Designing a nanobody against ribosomal protein L19

The target is 50S ribosomal protein L19 from Lactococcus.

Target sequence: MTQITIKNLITIDQQTETIHQTFSGDYYQKNQSHFLVYQNELAEKVVMKYDHEMLTITRFSTPSTLIKLHPKVSTQAVITTPVGQQVFDVKTKKHEMIPEGFKTDYEFFQGDTKIAQYALSVRFEEE

The binder is a nanobody of 122 residues, with the starting sequence: QVQLQESGGGLVQAGGSLRLSCAASGTVYRFFYMGWYRQAPGKERELVAGILNDGRTKYADSVKGRFTISRDNAKNTVYLQMNSLKPEDTAVYYCAVEEIPRYPVSPPYEYWGQGTQVTVSS

Folding the sequences together gives this model.
């Protein structure tokens, strides 16, 4: 069993909120890719796949969602709402591996307007 | 912590108008989705109208042309203008909001108000 600690510093209009969560899950490595697998607070499976280049997060919701966070490529986050799909453009400012984890800084845009910025830090500890 | 304050409900005669308001408070004040729902006795809660922060809207068929949803992003407030009210519009009206996403790390958080009664008499 692996303890996974997630910190996300979220800034909207110069106001900052920190999310700090700890989950029990699993870690494994396949080739150059690292995988963190846990269930979130809604009991949905989450897979964080990362290497030295990028981060991919898959949340097994209904429908499942996937986001790619790559410093060299703009990507998209798609959210289903009762009105329709909300699409955010995602710009990843920095992604780096650290001992037993990673740090990824990214920003959400709607059109050319920055909606939020994120400083994500994830660490794990084997038990 | 987000708190929702609904107002504007009450008793009105058929053909009348009411304007509902719902103000959201807390440290996160940008919501990408805001909506109004209603629940009549013995029925399931249903979407009445929803609005995104970019202005796109959706209405239940039963209220199209009579109800208008709007929002004031600076005040984190959503409004429902209800015109040409009918007895079948009688229900408890709830507002709900979804925050700018912490997604994909965390699921989108959804917050609900306590509800305000709307009663339309014949």
């Amino acid at each position: 069993m692996t303890q996974i600690t997630i910190k996300n510093l979220i800034t909207i209009d110069q106001q900052t909120e920190t999310i700090h969560q700890t989950f029990s899950g699993d870690y494994y490595q396949k080739n150059q890719s690292h995988f963190l697998v846990y269930q979130n607070e809604l009991a949905e499976k989450v897979v964080m796949k990362y290497d030295h280049e990028m981060l991919t997060i898959t949340r097994f919701s209904t429908p499942s969602t996937l986001i790619k966070l790559h410093p060299k490529v703009s990507t998209q986050a798609v959210i289903t709402t009762p009105v329709g799909q909300q699409v955010f453009d995602v710009k990843t400012k920095k992604h780096e591996m650290i001992p037993e984890g990673f740090k990824t800084d990214y920003e959400f845009f709607q059109g050319d307007t920055k909606i939020a910025q994120y400083a994500l830090s994830v660490r794990f500890e084997e038990e | 912590q987000v708190q929702l304050q609904e107002s504007g409900g009450g008793l009105v005669q058929a053909g009348g108008s009411l304007r509902l308001s719902c103000a959201a408070s807390g440290t996160v004040y940008r919501f990408f989705y805001m909506g109004w729902y209603r629940q009549a006795p013995g029925k399931e809660r249903e979407l009445v109208a929803g609005i995104l922060n970019d202005g796109r809207t959706k209405y239940a068929d039963s209220v199209k042309g009579r109800f208008t949803i709007s929002r004031d992003n600076a005040k984190n407030t959503v409004y429902l203008q209800m015109n040409s009210l009918k007895p079948e519009d009688t229900a408890v009206y709830y507002c709900a909001v979804e925050e700018i996403p912490r997604y994909p790390v965390s699921p989108p958080y959804e917050y609900w108000g306590q509800g305000t009664q709307v009663t339309v008499s014949s």

The site is a set of target strands bearing hydrophobic residues such as I10, I19, I79, F88 and F108, interspersed with polar ones, together with the loop residues D13, E41, L42, P82 and V83. Numbering runs sequentially along each chain and follows no antibody scheme, and all substitutions are in the binder. The structures and binding outcomes described here are computed predictions, not measurements.

What happens when the starting design receives Y103T and V105I in CDR3? The pair is predicted to be tolerated, with no clear gain. Y103 lies against target R59, T65 and I79 and hydrogen bonds to T65 and the V78 backbone, all of which threonine gives up. I105 leaves target L120 for a patch that includes I57, R59 and I67, which may compensate. The starting design is kept.

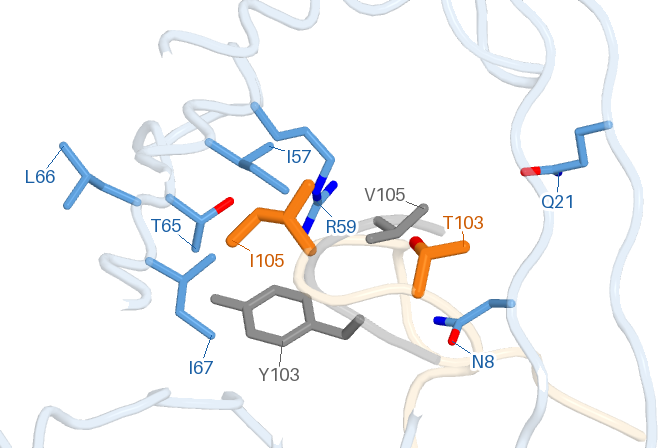
V105I and Y103T near target I57, R59 and I67, with the old binder laid onto the new pose, old side chains gray, new ones orange and target residues blue. In every panel, a dashed line is a polar contact in that particular model; the text follows the consensus of the predictions, so the two can differ.

Do I51T in CDR2 and P101L in CDR3 make a difference? Predicted binding stays about the same, so neither is adopted. Both residues at position 51 only graze target V83. Position 101 trades a backbone hydrogen bond to target Y118 for hydrophobic contact with target I10 and I12, apparently an even exchange.

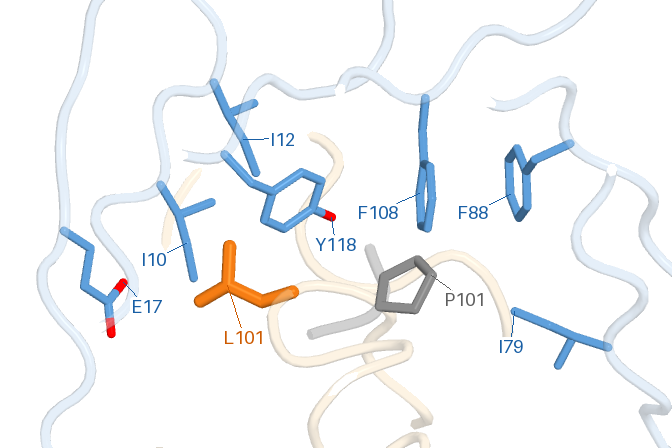
P101L among target I10, I12, F108 and Y118.

How does a mutant with V28Y and R30M in CDR1 and G50M in CDR2 fare? It is expected to be a far weaker binder. Originally R30 forms a salt bridge with target D13, while V28 and G50 just reach target I12 and V83. The mutant cannot be placed reliably on the target, so lost charge and added bulk are only possible causes.

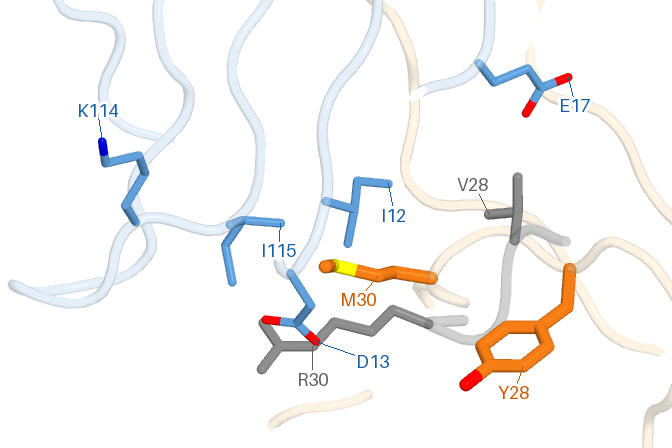
R30M and V28Y near target I12, D13 and I115, with the mutant laid onto the earlier design's pose.

What if R30M is paired with L52P in CDR2? This mutant is predicted to bind worse. Methionine rests on target I12 and I115 but has no charge to offer target D13. Proline keeps leucine's contact with target V83 while losing T81, and binder R56 loses its hydrogen bond to the target Q85 backbone. Either substitution could be responsible.

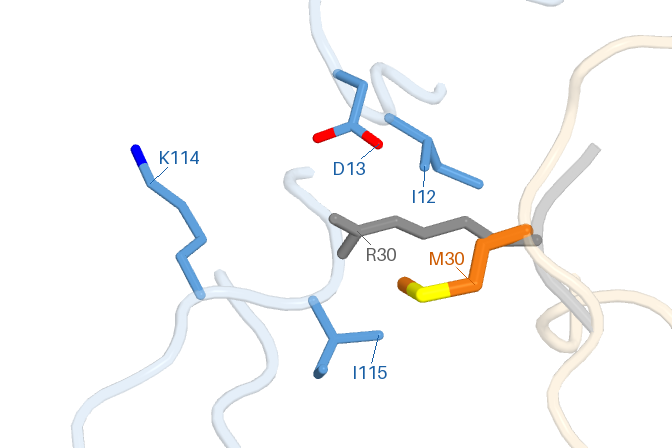
R30M beside target I12, D13 and I115.

What comes of Y33F in CDR1 with P104Q in CDR3? The combination is predicted to be neutral and is set aside. F33 still covers target P82 and V83, suggesting that the hydroxyl is dispensable. Q104 retains target I67 and adds Y106 and F108, but its neighbour Y103 lets go of target R59 and T65.

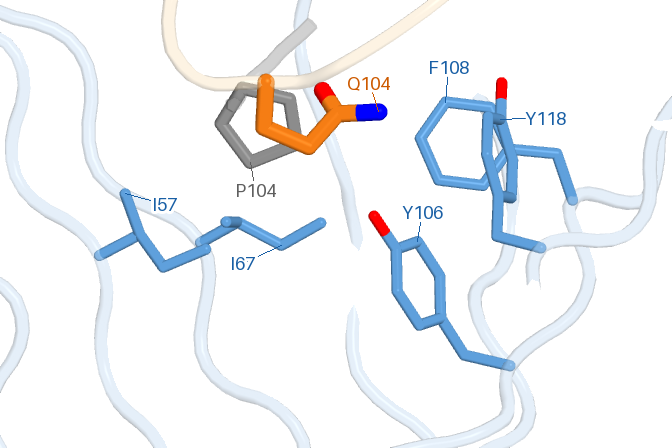
P104Q with target I67, Y106 and F108.

Is binding affected by Y29H in CDR1 and R102K in CDR3? Little change is predicted, and the starting design remains the best design so far. Like arginine, lysine lays its long chain against target I10 and I19 and forms a salt bridge with E17. H29 merely brushes target E17, where tyrosine has no lasting contact.

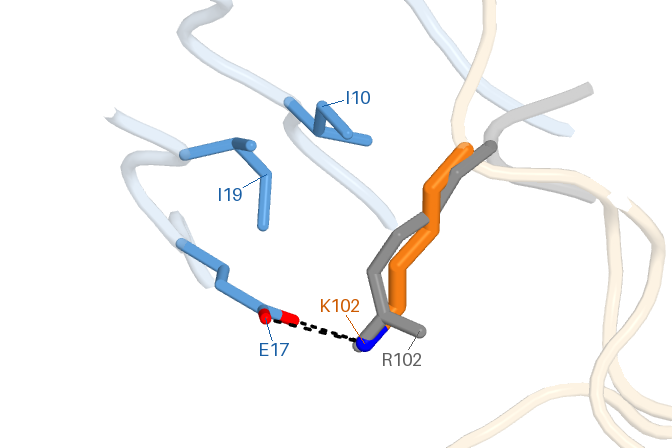
R102K with target I10, E17 and I19.

What about Y29L in CDR1 together with E99D in CDR3? This mutant is predicted to bind better and becomes the best design so far. Neither position has a steady target contact before or after, so direct contacts do not explain the gain. CDR3 may settle differently: Y103 leaves target R59 and T65 and gains F108, while binder P107 reaches target R59.

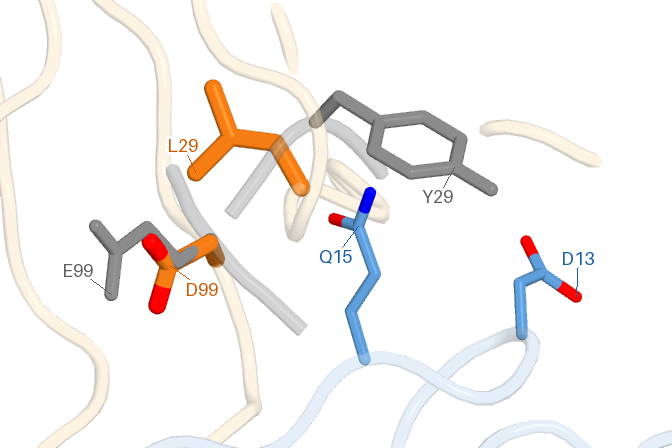
Y29L and E99D, shown with target D13 and Q15.

On this new background, what do Y33F and V105A do? They are predicted to be tolerated, without improvement, and are not kept. F33 holds target P82 and V83 but loses T81. The smaller A105 gives up target I6 and L120 in exchange for contact with I57 and a backbone hydrogen bond to R59, suggesting that this part of CDR3 has alternative resting places.

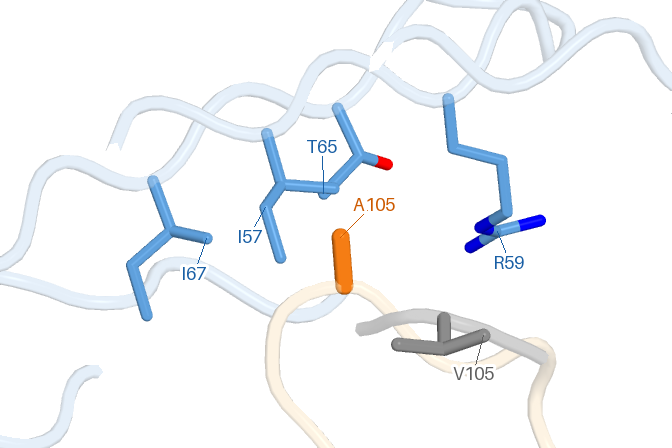
V105A near target I57 and R59, with the old binder laid onto the new pose.

How does the design respond to R30I, Y33L and, in CDR3, Y109T? The set is predicted to be damaging. I30 contacts target I12 and I115 but forfeits the D13 salt bridge. L33 keeps target P82 and V83 without T81, and T109 loses a faint contact with target E41. The missing charge is a plausible cause, as with R30M, although it is never tested alone.

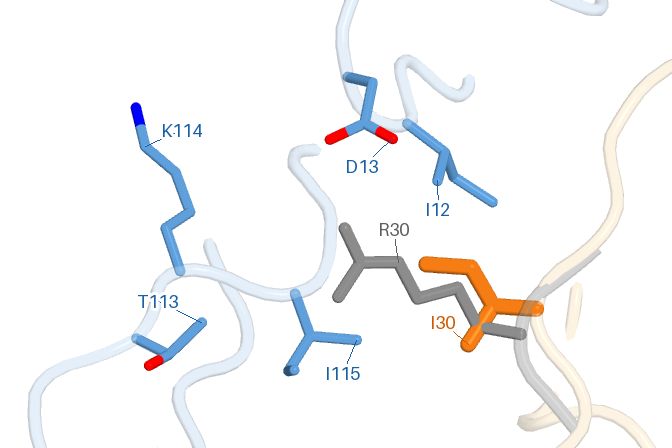
R30I beside target I12, D13 and I115.

What is the effect of G50A with Y103P? The mutant is predicted to bind far worse. Position 50 stays at the fringe of target V83, whereas position 103 abandons target I79 and F108 for Y118. Proline restricts the backbone and may distort CDR3, but a cost of replacing G50 cannot be excluded.

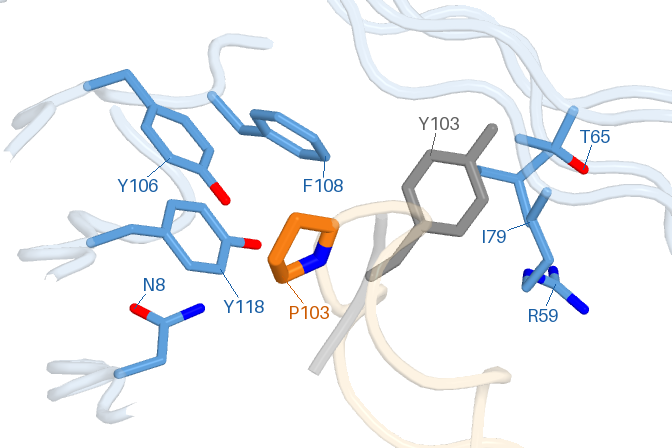
Y103P among target I79, F108 and Y118.

Further along CDR3, what follows from S106Q and P107G? A weaker binder is expected. Position 106 switches its hydrogen bond from target Q21 to E41. P107 sits against target E41, L42 and R59, while glycine only skims R59. The loss of proline's surface and rigidity may contribute.

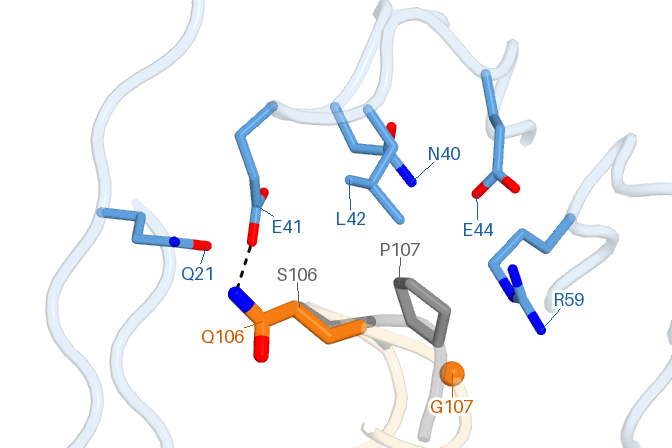
S106Q and P107G near target Q21, E41, L42 and R59.

How do three CDR3 substitutions, E98L, Y103L and V105A, work out? Together they are predicted to be advantageous, and all are carried forward. L98 meets target T81, where glutamate has no stable partner. L103 moves from target I79 and F108 to N8, I19 and Q21. A105 leaves target I6 and L120, touches V46 and makes a backbone hydrogen bond to N40. The whole pose shifts, and binder R30 loses its salt bridge, so the gain may reflect a better overall fit that no single substitution can claim.

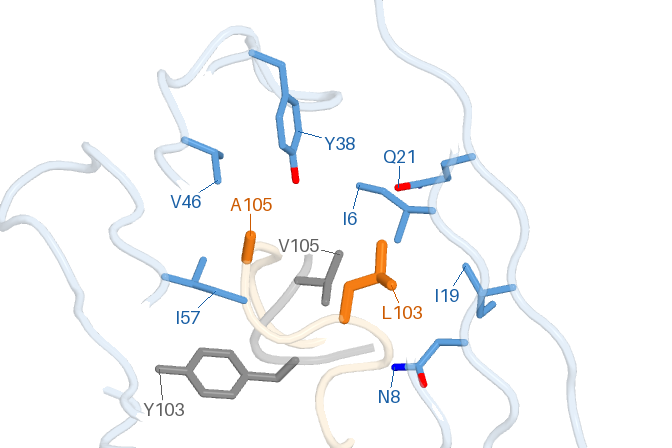
Y103L and V105A with target N8, I19, Q21 and V46.

What happens when this loop then takes P104I, A105K and S106W? The result is expected to be a much weaker binder. Position 104 moves from target I57, Y106 and L120 to I6, I19 and Q21. K105 touches target E41 but loses the backbone bond to N40, and W106 swaps a hydrogen bond to target E41 for contact with I67, A77 and F108. The larger side chains seem to force a less suitable loop arrangement.

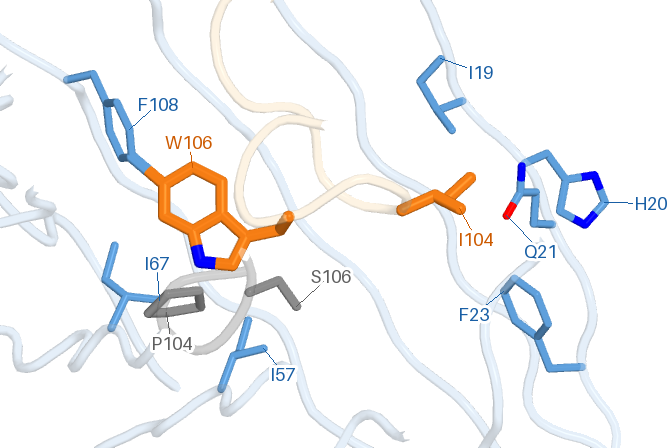
P104I and S106W near target I19, Q21, I67 and F108, with the old binder laid onto the new pose.

In CDR2, do R56S and T57W alter the outcome? Predicted binding is essentially unchanged, and neither is retained. Serine loses arginine's hydrogen bond to the target Q85 backbone, and tryptophan, like threonine, only grazes target V83. That bond appears to be dispensable here.

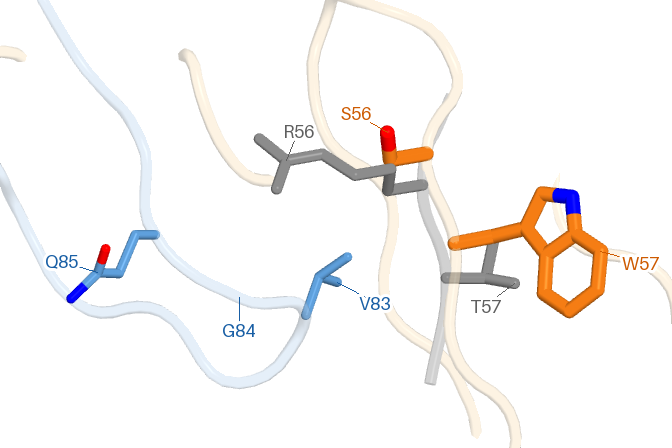
R56S and T57W beside target V83, G84 and Q85.

In CDR1, what results from F32I with Y33F? The mutant is expected to be a stronger binder, and both substitutions are kept. I32 retains the hydrophobic target residues I79 and F88 while releasing the polar T81 and Q86. F33 stays on target P82 and V83, and binder V28 gains contact with target I12, Q15 and E17. Since the earlier Y33F mutants are neutral, the smaller residue at 32 may be letting CDR1 settle more closely, though no mutant isolates it.

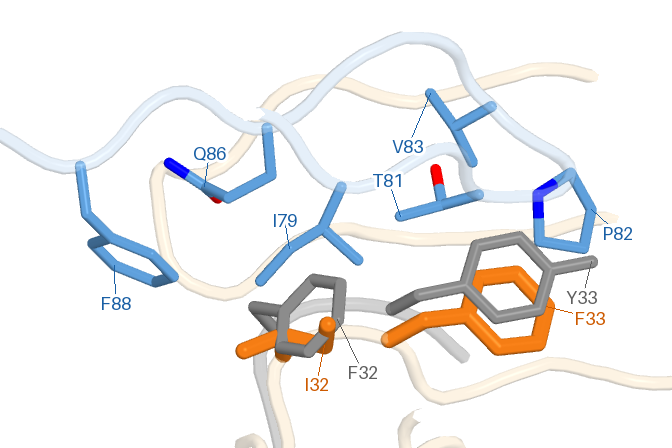
F32I and Y33F with target I79, P82, V83 and F88.

This last mutant is the best design overall. It carries Y29L, F32I, Y33F, E98L, E99D, Y103L and V105A, has a confidently modelled interface, and is predicted to bind far better than the starting design.

Final sequence: QVQLQESGGGLVQAGGSLRLSCAASGTVLRFIFMGWYRQAPGKERELVAGILNDGRTKYADSVKGRFTISRDNAKNTVYLQMNSLKPEDTAVYYCAVLDIPRLPASPPYEYWGQGTQVTVSS

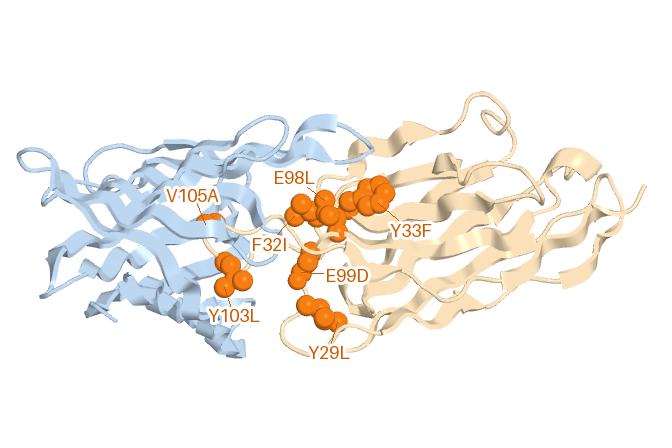
The whole final complex, with the target pale blue, the binder pale orange and side chains that differ from the start as orange spheres.

Against this target, the predictions favor moderately sized hydrophobic side chains around target I79, T81, P82, V83 and F88, supplied by binder I32, F33, L52 and L98. Binder I100 and P101 extend this cover to target F108. Positive charge suits binder position 30, near target D13, and position 102, where either arginine or lysine pairs with target E17.

The rest of CDR3 does best with compact residues: L103 against target I19 and Q21, prolines at 104 and 107 against target I57 and L42 respectively, and small residues at 105 and 106 that hydrogen bond to target N40 and E41. The predictions disfavor mutants with a hydrophobic replacement for R30, proline at 52 or 103, a larger residue at 50, glycine at 107, or bulk across 104 to 106. Each of these appears only alongside other substitutions, so its individual cost remains an inference.